Designing a minibinder against a LytTR family protein

The binder covers a patch of strands, loops and helix on the LytTR family DNA-binding domain-containing protein of Clostridioides difficile. This surface mixes leucine, isoleucine, methionine and tyrosine with serines and charged side chains.

Target sequence: MKIHVEQGINCDDIEITIKCSALDNNIEKIISLLSIPLLDIKGKKSGEIYKLNVCDILYFETVGNKTFAYYEDDVFEIDLKIYKLSKLLANTSFSRISKSMILNMDYIKSIKYHRH

Starting binder, 93 residues: EDEDEEVPMTPEVRRDVEEMLRYAEEAMRLAREIERYVRAGDRRAIFLYVFARAVLEEAEEMLKRPSAGHKSYLRLAKMAVRELRRFIEEMRQ

Predicted starting complex, target first:
Amino acid sequence: MKIHVEQGINCDDIEITIKCSALDNNIEKIISLLSIPLLDIKGKKSGEIYKLNVCDILYFETVGNKTFAYYEDDVFEIDLKIYKLSKLLANTSFSRISKSMILNMDYIKSIKYHRH
Amino acid sequence: EDEDEEVPMTPEVRRDVEEMLRYAEEAMRLAREIERYVRAGDRRAIFLYVFARAVLEEAEEMLKRPSAGHKSYLRLAKMAVRELRRFIEEMRQ
Repeated sequence: MKIHVEQGINCDDIEITIKCSALDNNIEKIISLLSIPLLDIKGKKSGEIYKLNVCDILYFETVGNKTFAYYEDDVFEIDLKIYKLSKLLANTSFSRISKSMILNMDYIKSIKYHRH
Repeated sequence: EDEDEEVPMTPEVRRDVEEMLRYAEEAMRLAREIERYVRAGDRRAIFLYVFARAVLEEAEEMLKRPSAGHKSYLRLAKMAVRELRRFIEEMRQ
């Protein structure tokens, strides 16, 4: 894999070009992963603020008037309402599946199904 | 965006909500069948259980206060059942 970076005065936005022989599931996964790390989501745990690694978040849930981000081993309070999170997570693998929950749909879909 | 907006309980909306509830109840029944995988920490099982719970809670809420998202939530309830069935079939084989 070759990575080329150009930096210029007139660059308005990050531009990423993927050249590949075929658009397959691996390339689609790479595109999704590139979108998520650019998100700046912060969570609070035990009075301390952390920049969250969004690709490791399993789901978000609103309980009462508080929103939480769930990692496999951890929970963080998010100072964003679920409707704002939904907008921020547009074009990612996260989907709002109820009024109170946003789920990373990559984790619930079947791995490629094979039948003989 | 406006999927949370409350709508009247028209015959179309009622049909979707009632169908959604049937699928959501089935999803939750299937989710209970995989609880041992959830307790064992199987990541996909945990997600499917959470998904089933969420679609059931939404279906129950839709009966009280139907929203513009009735078709989308019905599709999600059907997806939950489909994915749960696939998980169970994969675990048998």

The binder meets the patch mainly through helices 2 and 3. All structures and binding effects here are computed; none was measured at the bench. Each mutant is made from and compared with the reference, meaning the best design so far, and its mutations carry forward only if it becomes the new reference.

1. What do E1R, R53L, E58K and E90D do together? They are predicted to weaken binding greatly, leaving no reliable pose. In the reference, helix 2 residues R53 and E58 form salt bridges with target E61 and K99, E90 hydrogen-bonds to target S110, and E1 has no steady partner. Losing those bridges is a plausible cause, though no mutation is isolated.

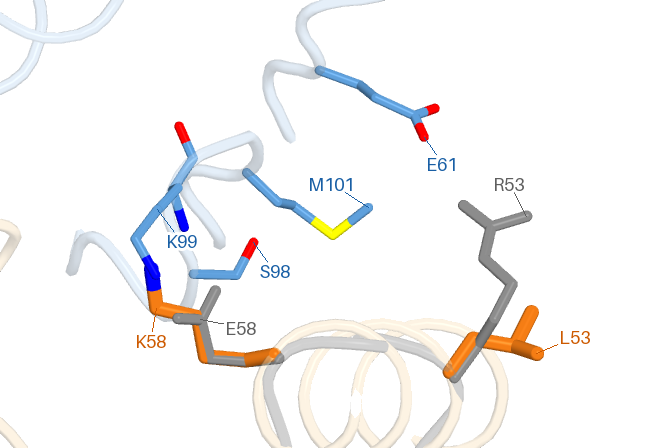
E58K and R53L laid onto the reference pose near target E61, S98 and K99, with old side chains gray, new ones orange and target residues blue. In every panel, a dashed line is a polar contact in that particular model; the text counts only contacts that most of the models share.

2. How does E58L in helix 2 fare alone? It is a far poorer predicted binder and cannot be placed with confidence. The glutamate rests against target S98 and engages both the backbone and the charge of target K99. Leucine can form neither polar link, which suggests that they anchor the binder.

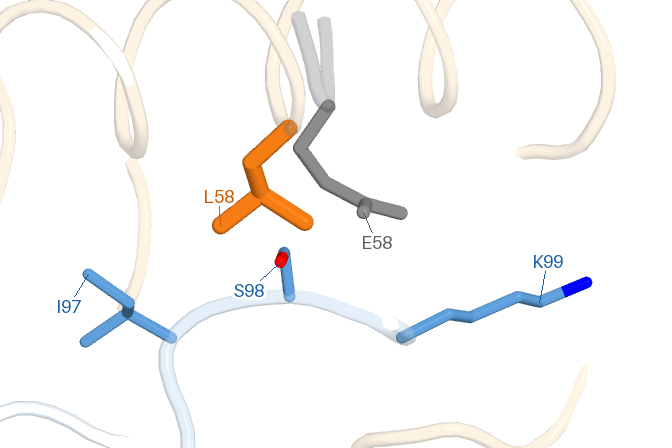
E58L beside target I97, S98 and K99.

3. What happens with F51L in helix 2? Predicted binding is about the same. Phenylalanine spans target I97, L103, M105 and I108, whereas leucine reaches only I97, and binder E58 also loses its salt bridge. The contacts do not explain why this costs so little.

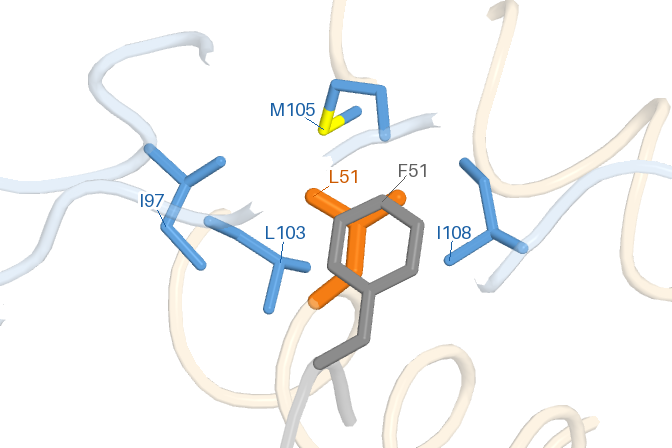
F51L among target I97, L103, M105 and I108.

4. What follows from R44D, a charge reversal in helix 2? The mutation is predicted to be tolerated. Arginine lies against target S110; aspartate instead hydrogen-bonds to target Y107 and H114 and pairs with R115. Binder E90 loses its hydrogen bond to target S110, so gains and losses may cancel.

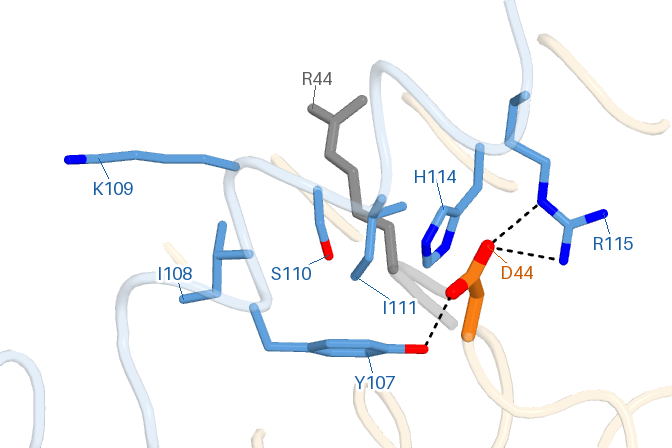
R44D with target Y107, S110, H114 and R115.

5. How do V50K, F51Y, E58K and S67N combine? The predicted loss is large, and the binding pose becomes uncertain. Binder V50 normally sits against target Y59 and M101, F51 covers nonpolar side chains, and loop residue S67 only grazes target K99. Adding polarity to the nonpolar face could hurt, as could losing the E58 salt bridge.

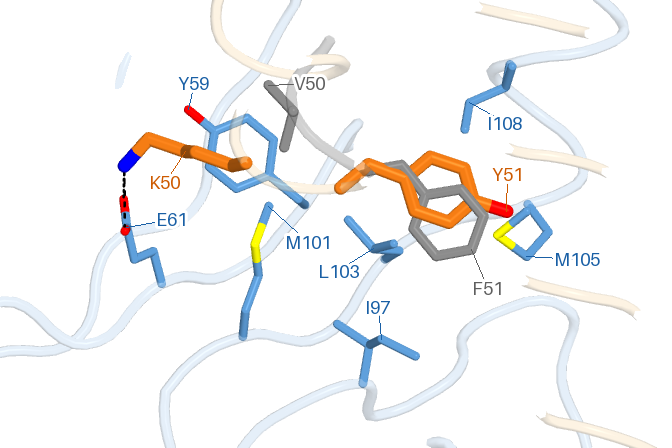
F51Y and V50K near target Y59, I97, M101 and L103.

6. What is the effect of F47H in helix 2? This mutant is a better predicted binder and becomes the reference. Histidine keeps phenylalanine's contacts with target L58, L103 and Y107 but gives up N104 and I108. A smaller, more polar ring may suit this spot, although no added contact accounts for the gain.

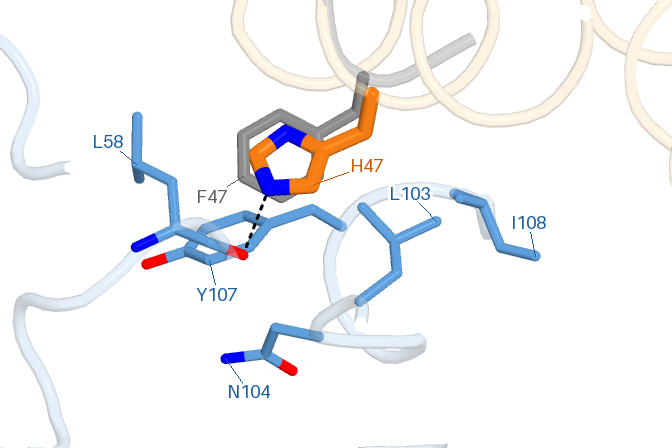
F47H beside target L58, L103 and Y107.

7. How does R43W in helix 2 compare? Predicted binding barely moves. Tryptophan gives up arginine's salt bridge with target E72, stays against Y107 and adds L58. Nonpolar contact appears to make up for the lost charge pair.

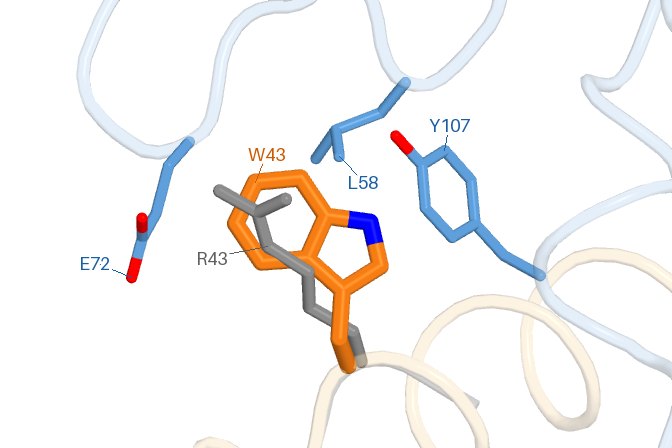
R43W with target L58, E72 and Y107.

8. What does V55L do in helix 2? It is predicted to be neutral. Both side chains only brush target I97, which suggests a peripheral position. Elsewhere, binder R43 gains contact with target L58 while binder A54 parts from target I97.

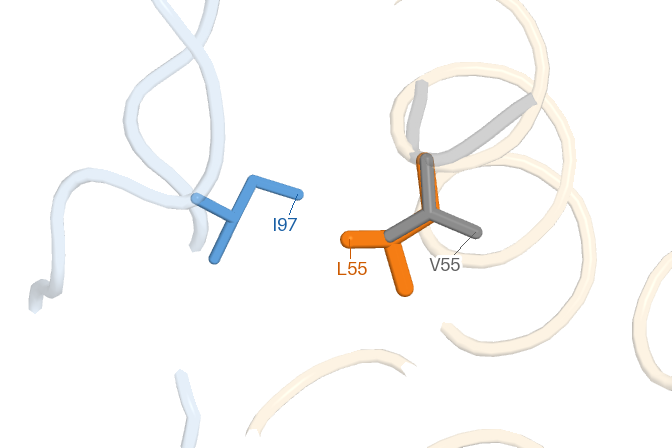
V55L near target I97.

9. What comes of R44Q in helix 2? The mutant is predicted to bind about as well as the reference. Glutamine retains the hydrogen bond that arginine now makes to the backbone of target I108, but not its packing along I108, K109 and S110. Together with R44D, this suggests that the positive charge is dispensable.

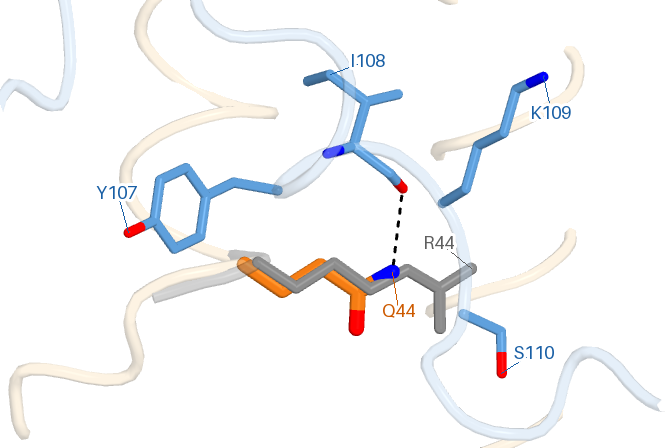
R44Q alongside target I108, K109 and S110.

10. How does L76F in helix 3 fare? It is predicted to strengthen binding, so F76 joins H47 in the reference. Leucine touches only target I97, while phenylalanine also reaches S95 and M105. The broader nonpolar ring probably covers this area more fully, although binder H47 and A54 lose some packing.

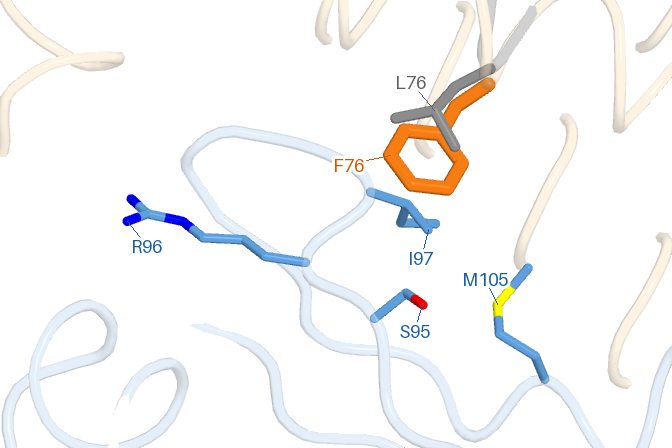
L76F with target S95, I97 and M105.

11. What does F76H do at the same site? The mutant is predicted to bind worse, and F76 stays. Histidine keeps target I97 but loses S95 and M105, and the salt bridge from binder R53 to target E61 disappears. A ring alone seems insufficient; size and nonpolar character probably both matter.

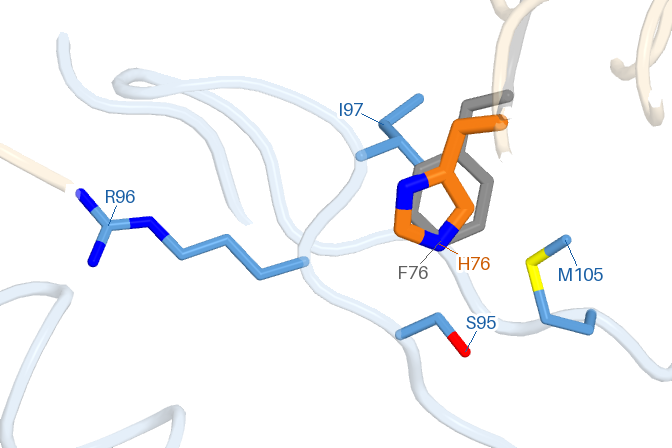
F76H beside target S95, I97 and M105.

12. What results from A54S, R65D, F76T and E83S? The set is predicted to be very damaging. In helix 2, S54 keeps contact with target M101 and adds a hydrogen bond to S98, while binder positions 65 and 83 remain marginal. T76 retreats to target I97 alone. That fits the other substitutions at 76, but the blame cannot be assigned to one mutation.

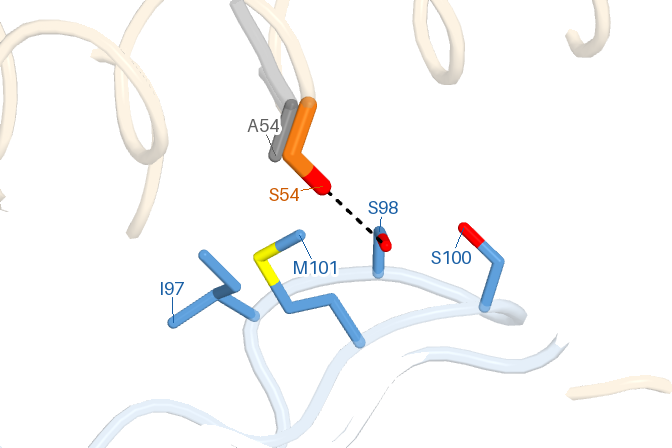
A54S near target S98 and M101.

13. How do R43K, R44I, E58F and Y73H fare together? Predicted binding is much weaker, with no dependable pose. Binder R43 had paired with target E72, R44 had bonded to the backbone of target I108, and Y73 had covered target I97, S98 and K99. Given E58L, removing the glutamate may be enough to explain the result.

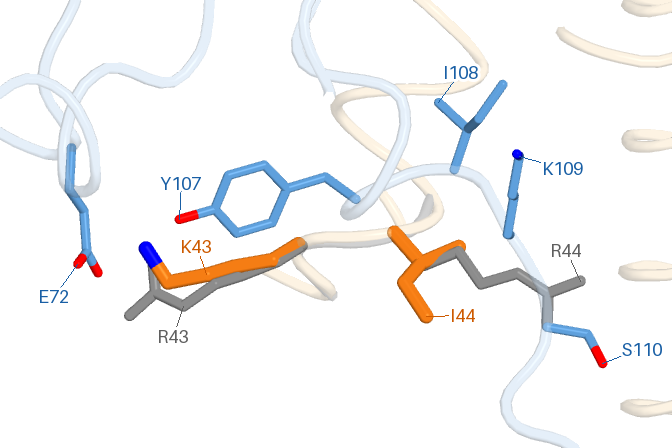
R44I and R43K laid onto the reference pose near target E72, I108 and S110.

14. What does E1A do at the binder's N-terminus? The prediction is essentially unchanged. In this reference, glutamate touches target Y83 and forms a salt bridge with K87, whereas alanine finds no lasting partner. Contacts from a presumably mobile chain end may be worth little.

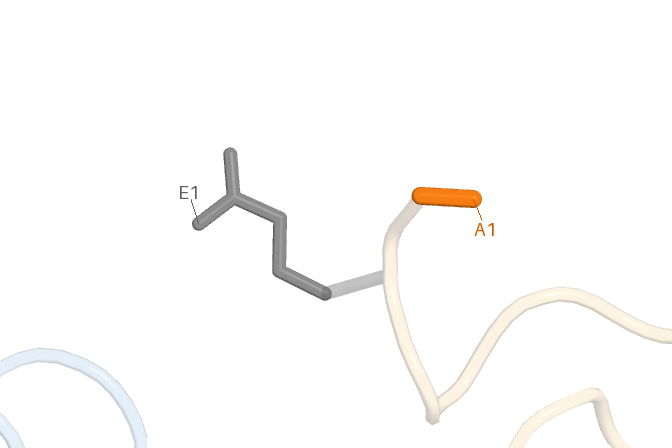
E1A, with the old binder laid onto the new pose and no target residue near enough to draw.

15. What is the joint effect of E1I, R43Q, H47A and M62L? They bring a predicted gain, and all four enter the reference. I1 loses the glutamate's contacts, Q43 trades the salt bridge with target E72 for contact with Y107, and position 62 still only skims target K99. A47 keeps target L58 and Y107, and binder I46 now meets L58 too. Less bulk at 47 may let helix 2 settle better, but no mutant tests this alone.

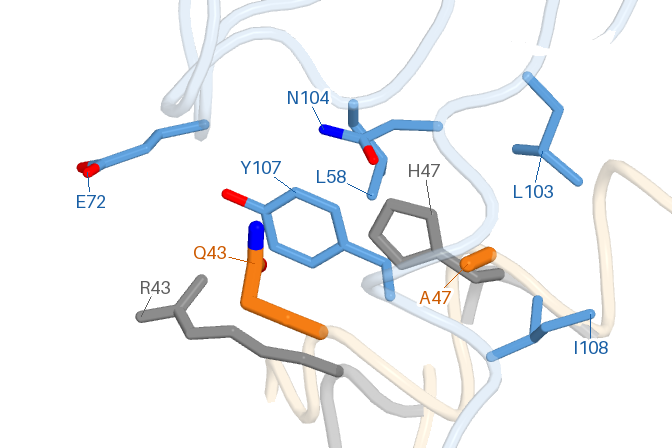
H47A and R43Q with target L58, E72 and Y107.

16. How does the loop mutation S67D compare? It is predicted to make little difference. Serine scarcely reaches target K99; aspartate forms a salt bridge with it, while binder Y73 loses contact with that lysine. The exchange may be even, and salt bridges exposed to water often add little.

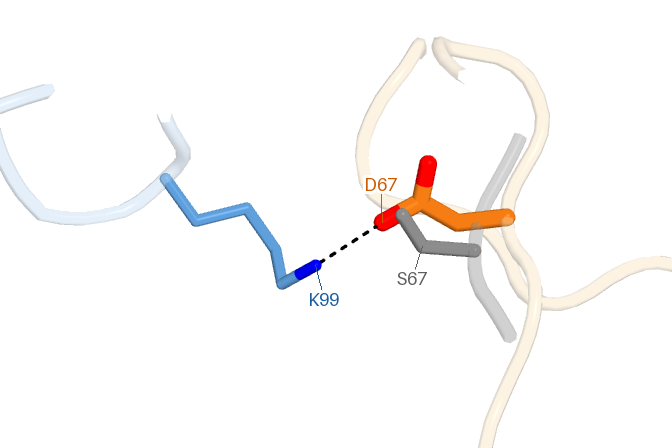
S67D beside target K99.

17. What happens with V50A, F51I, R53A and S67G? This mutant is predicted to bind far worse, and its placement is unresolved. The helix 2 mutations shrink the side chains covering target Y59, M101, I97 and L103 and remove the partner of target E61, while glycine may loosen the loop. The combined loss probably matters, since F51L alone is tolerated.

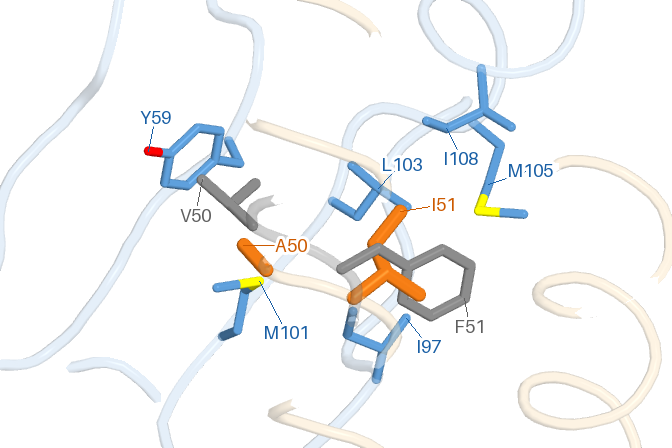
F51I and V50A among target Y59, I97, M101 and L103.

18. What does I46V do in helix 2? Predicted binding holds level. Both residues lie against target L58, so isoleucine's extra carbon seems unnecessary for this contact.

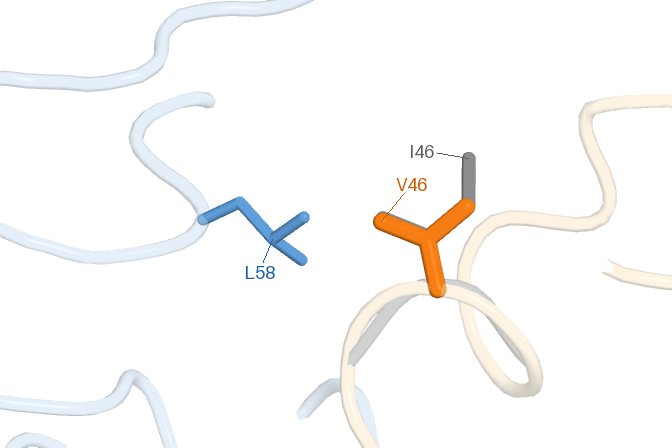
I46V next to target L58.

19. How do R44Y, A47W, V50W and Q93V combine? They give a large predicted loss and no trustworthy pose. In the reference, R44 runs along target I108 to S110, A47 meets target L58 and Y107, V50 meets target Y59 and M101, and terminal Q93 has no stable contact. Large rings probably crowd the face of helix 2, though their separate effects are unknown.

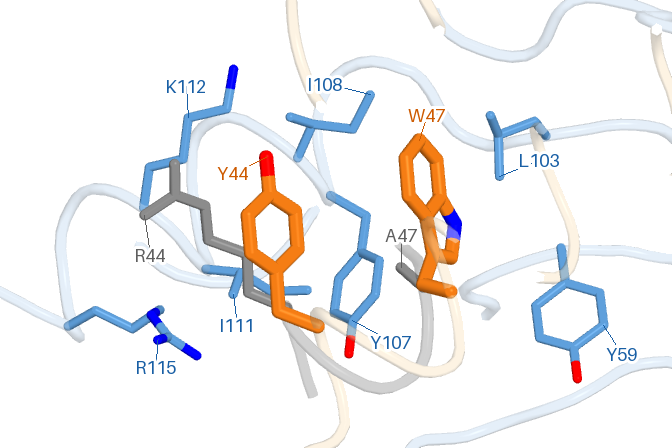
R44Y and A47W near target Y59, L103, Y107 and I108.

The best design overall is mutant 15, a far better predicted binder than the start. It differs from the start by E1I, R43Q, F47A, M62L and L76F.

Final sequence: IDEDEEVPMTPEVRRDVEEMLRYAEEAMRLAREIERYVRAGDQRAIALYVFARAVLEEAEELLKRPSAGHKSYLRFAKMAVRELRRFIEEMRQ

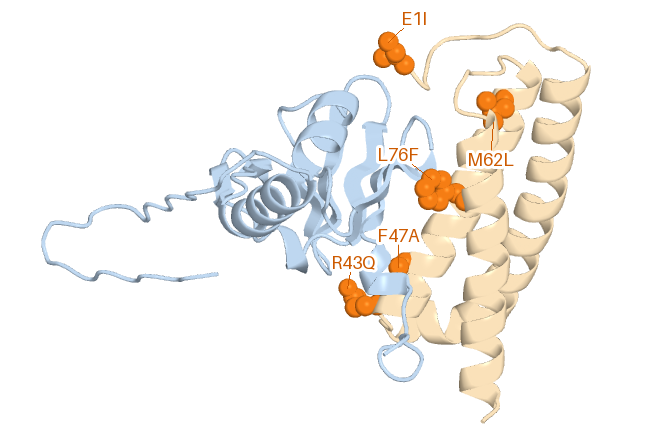
The final complex, with the target pale blue, the binder pale orange and side chains that differ from the start as orange spheres.

The predictions favor a binder that covers the target's nonpolar patch and complements the charges beside it. The clearest preference is for glutamate at binder position 58, which engages the backbone and side chain of target K99. Binder V50 and F51 cover target Y59, M101, I97, L103, M105 and I108, with leucine tolerated at 51. Binder R53 pairs with target E61, although, like V50, it is only ever changed alongside other residues. At binder position 76, over target S95 and I97, phenylalanine is favored over leucine or histidine. Position 47 appears to prefer less bulk: histidine is predicted to outdo phenylalanine, and the best design carries alanine.

Binder positions 1, 43, 44, 46, 55 and 67 accept the single substitutions tried with little predicted effect, even when a salt bridge comes or goes. The predictions argue against replacing E58 with a nonpolar or positive residue, and against combinations that add charge to, hollow out or overfill the nonpolar face of helix 2.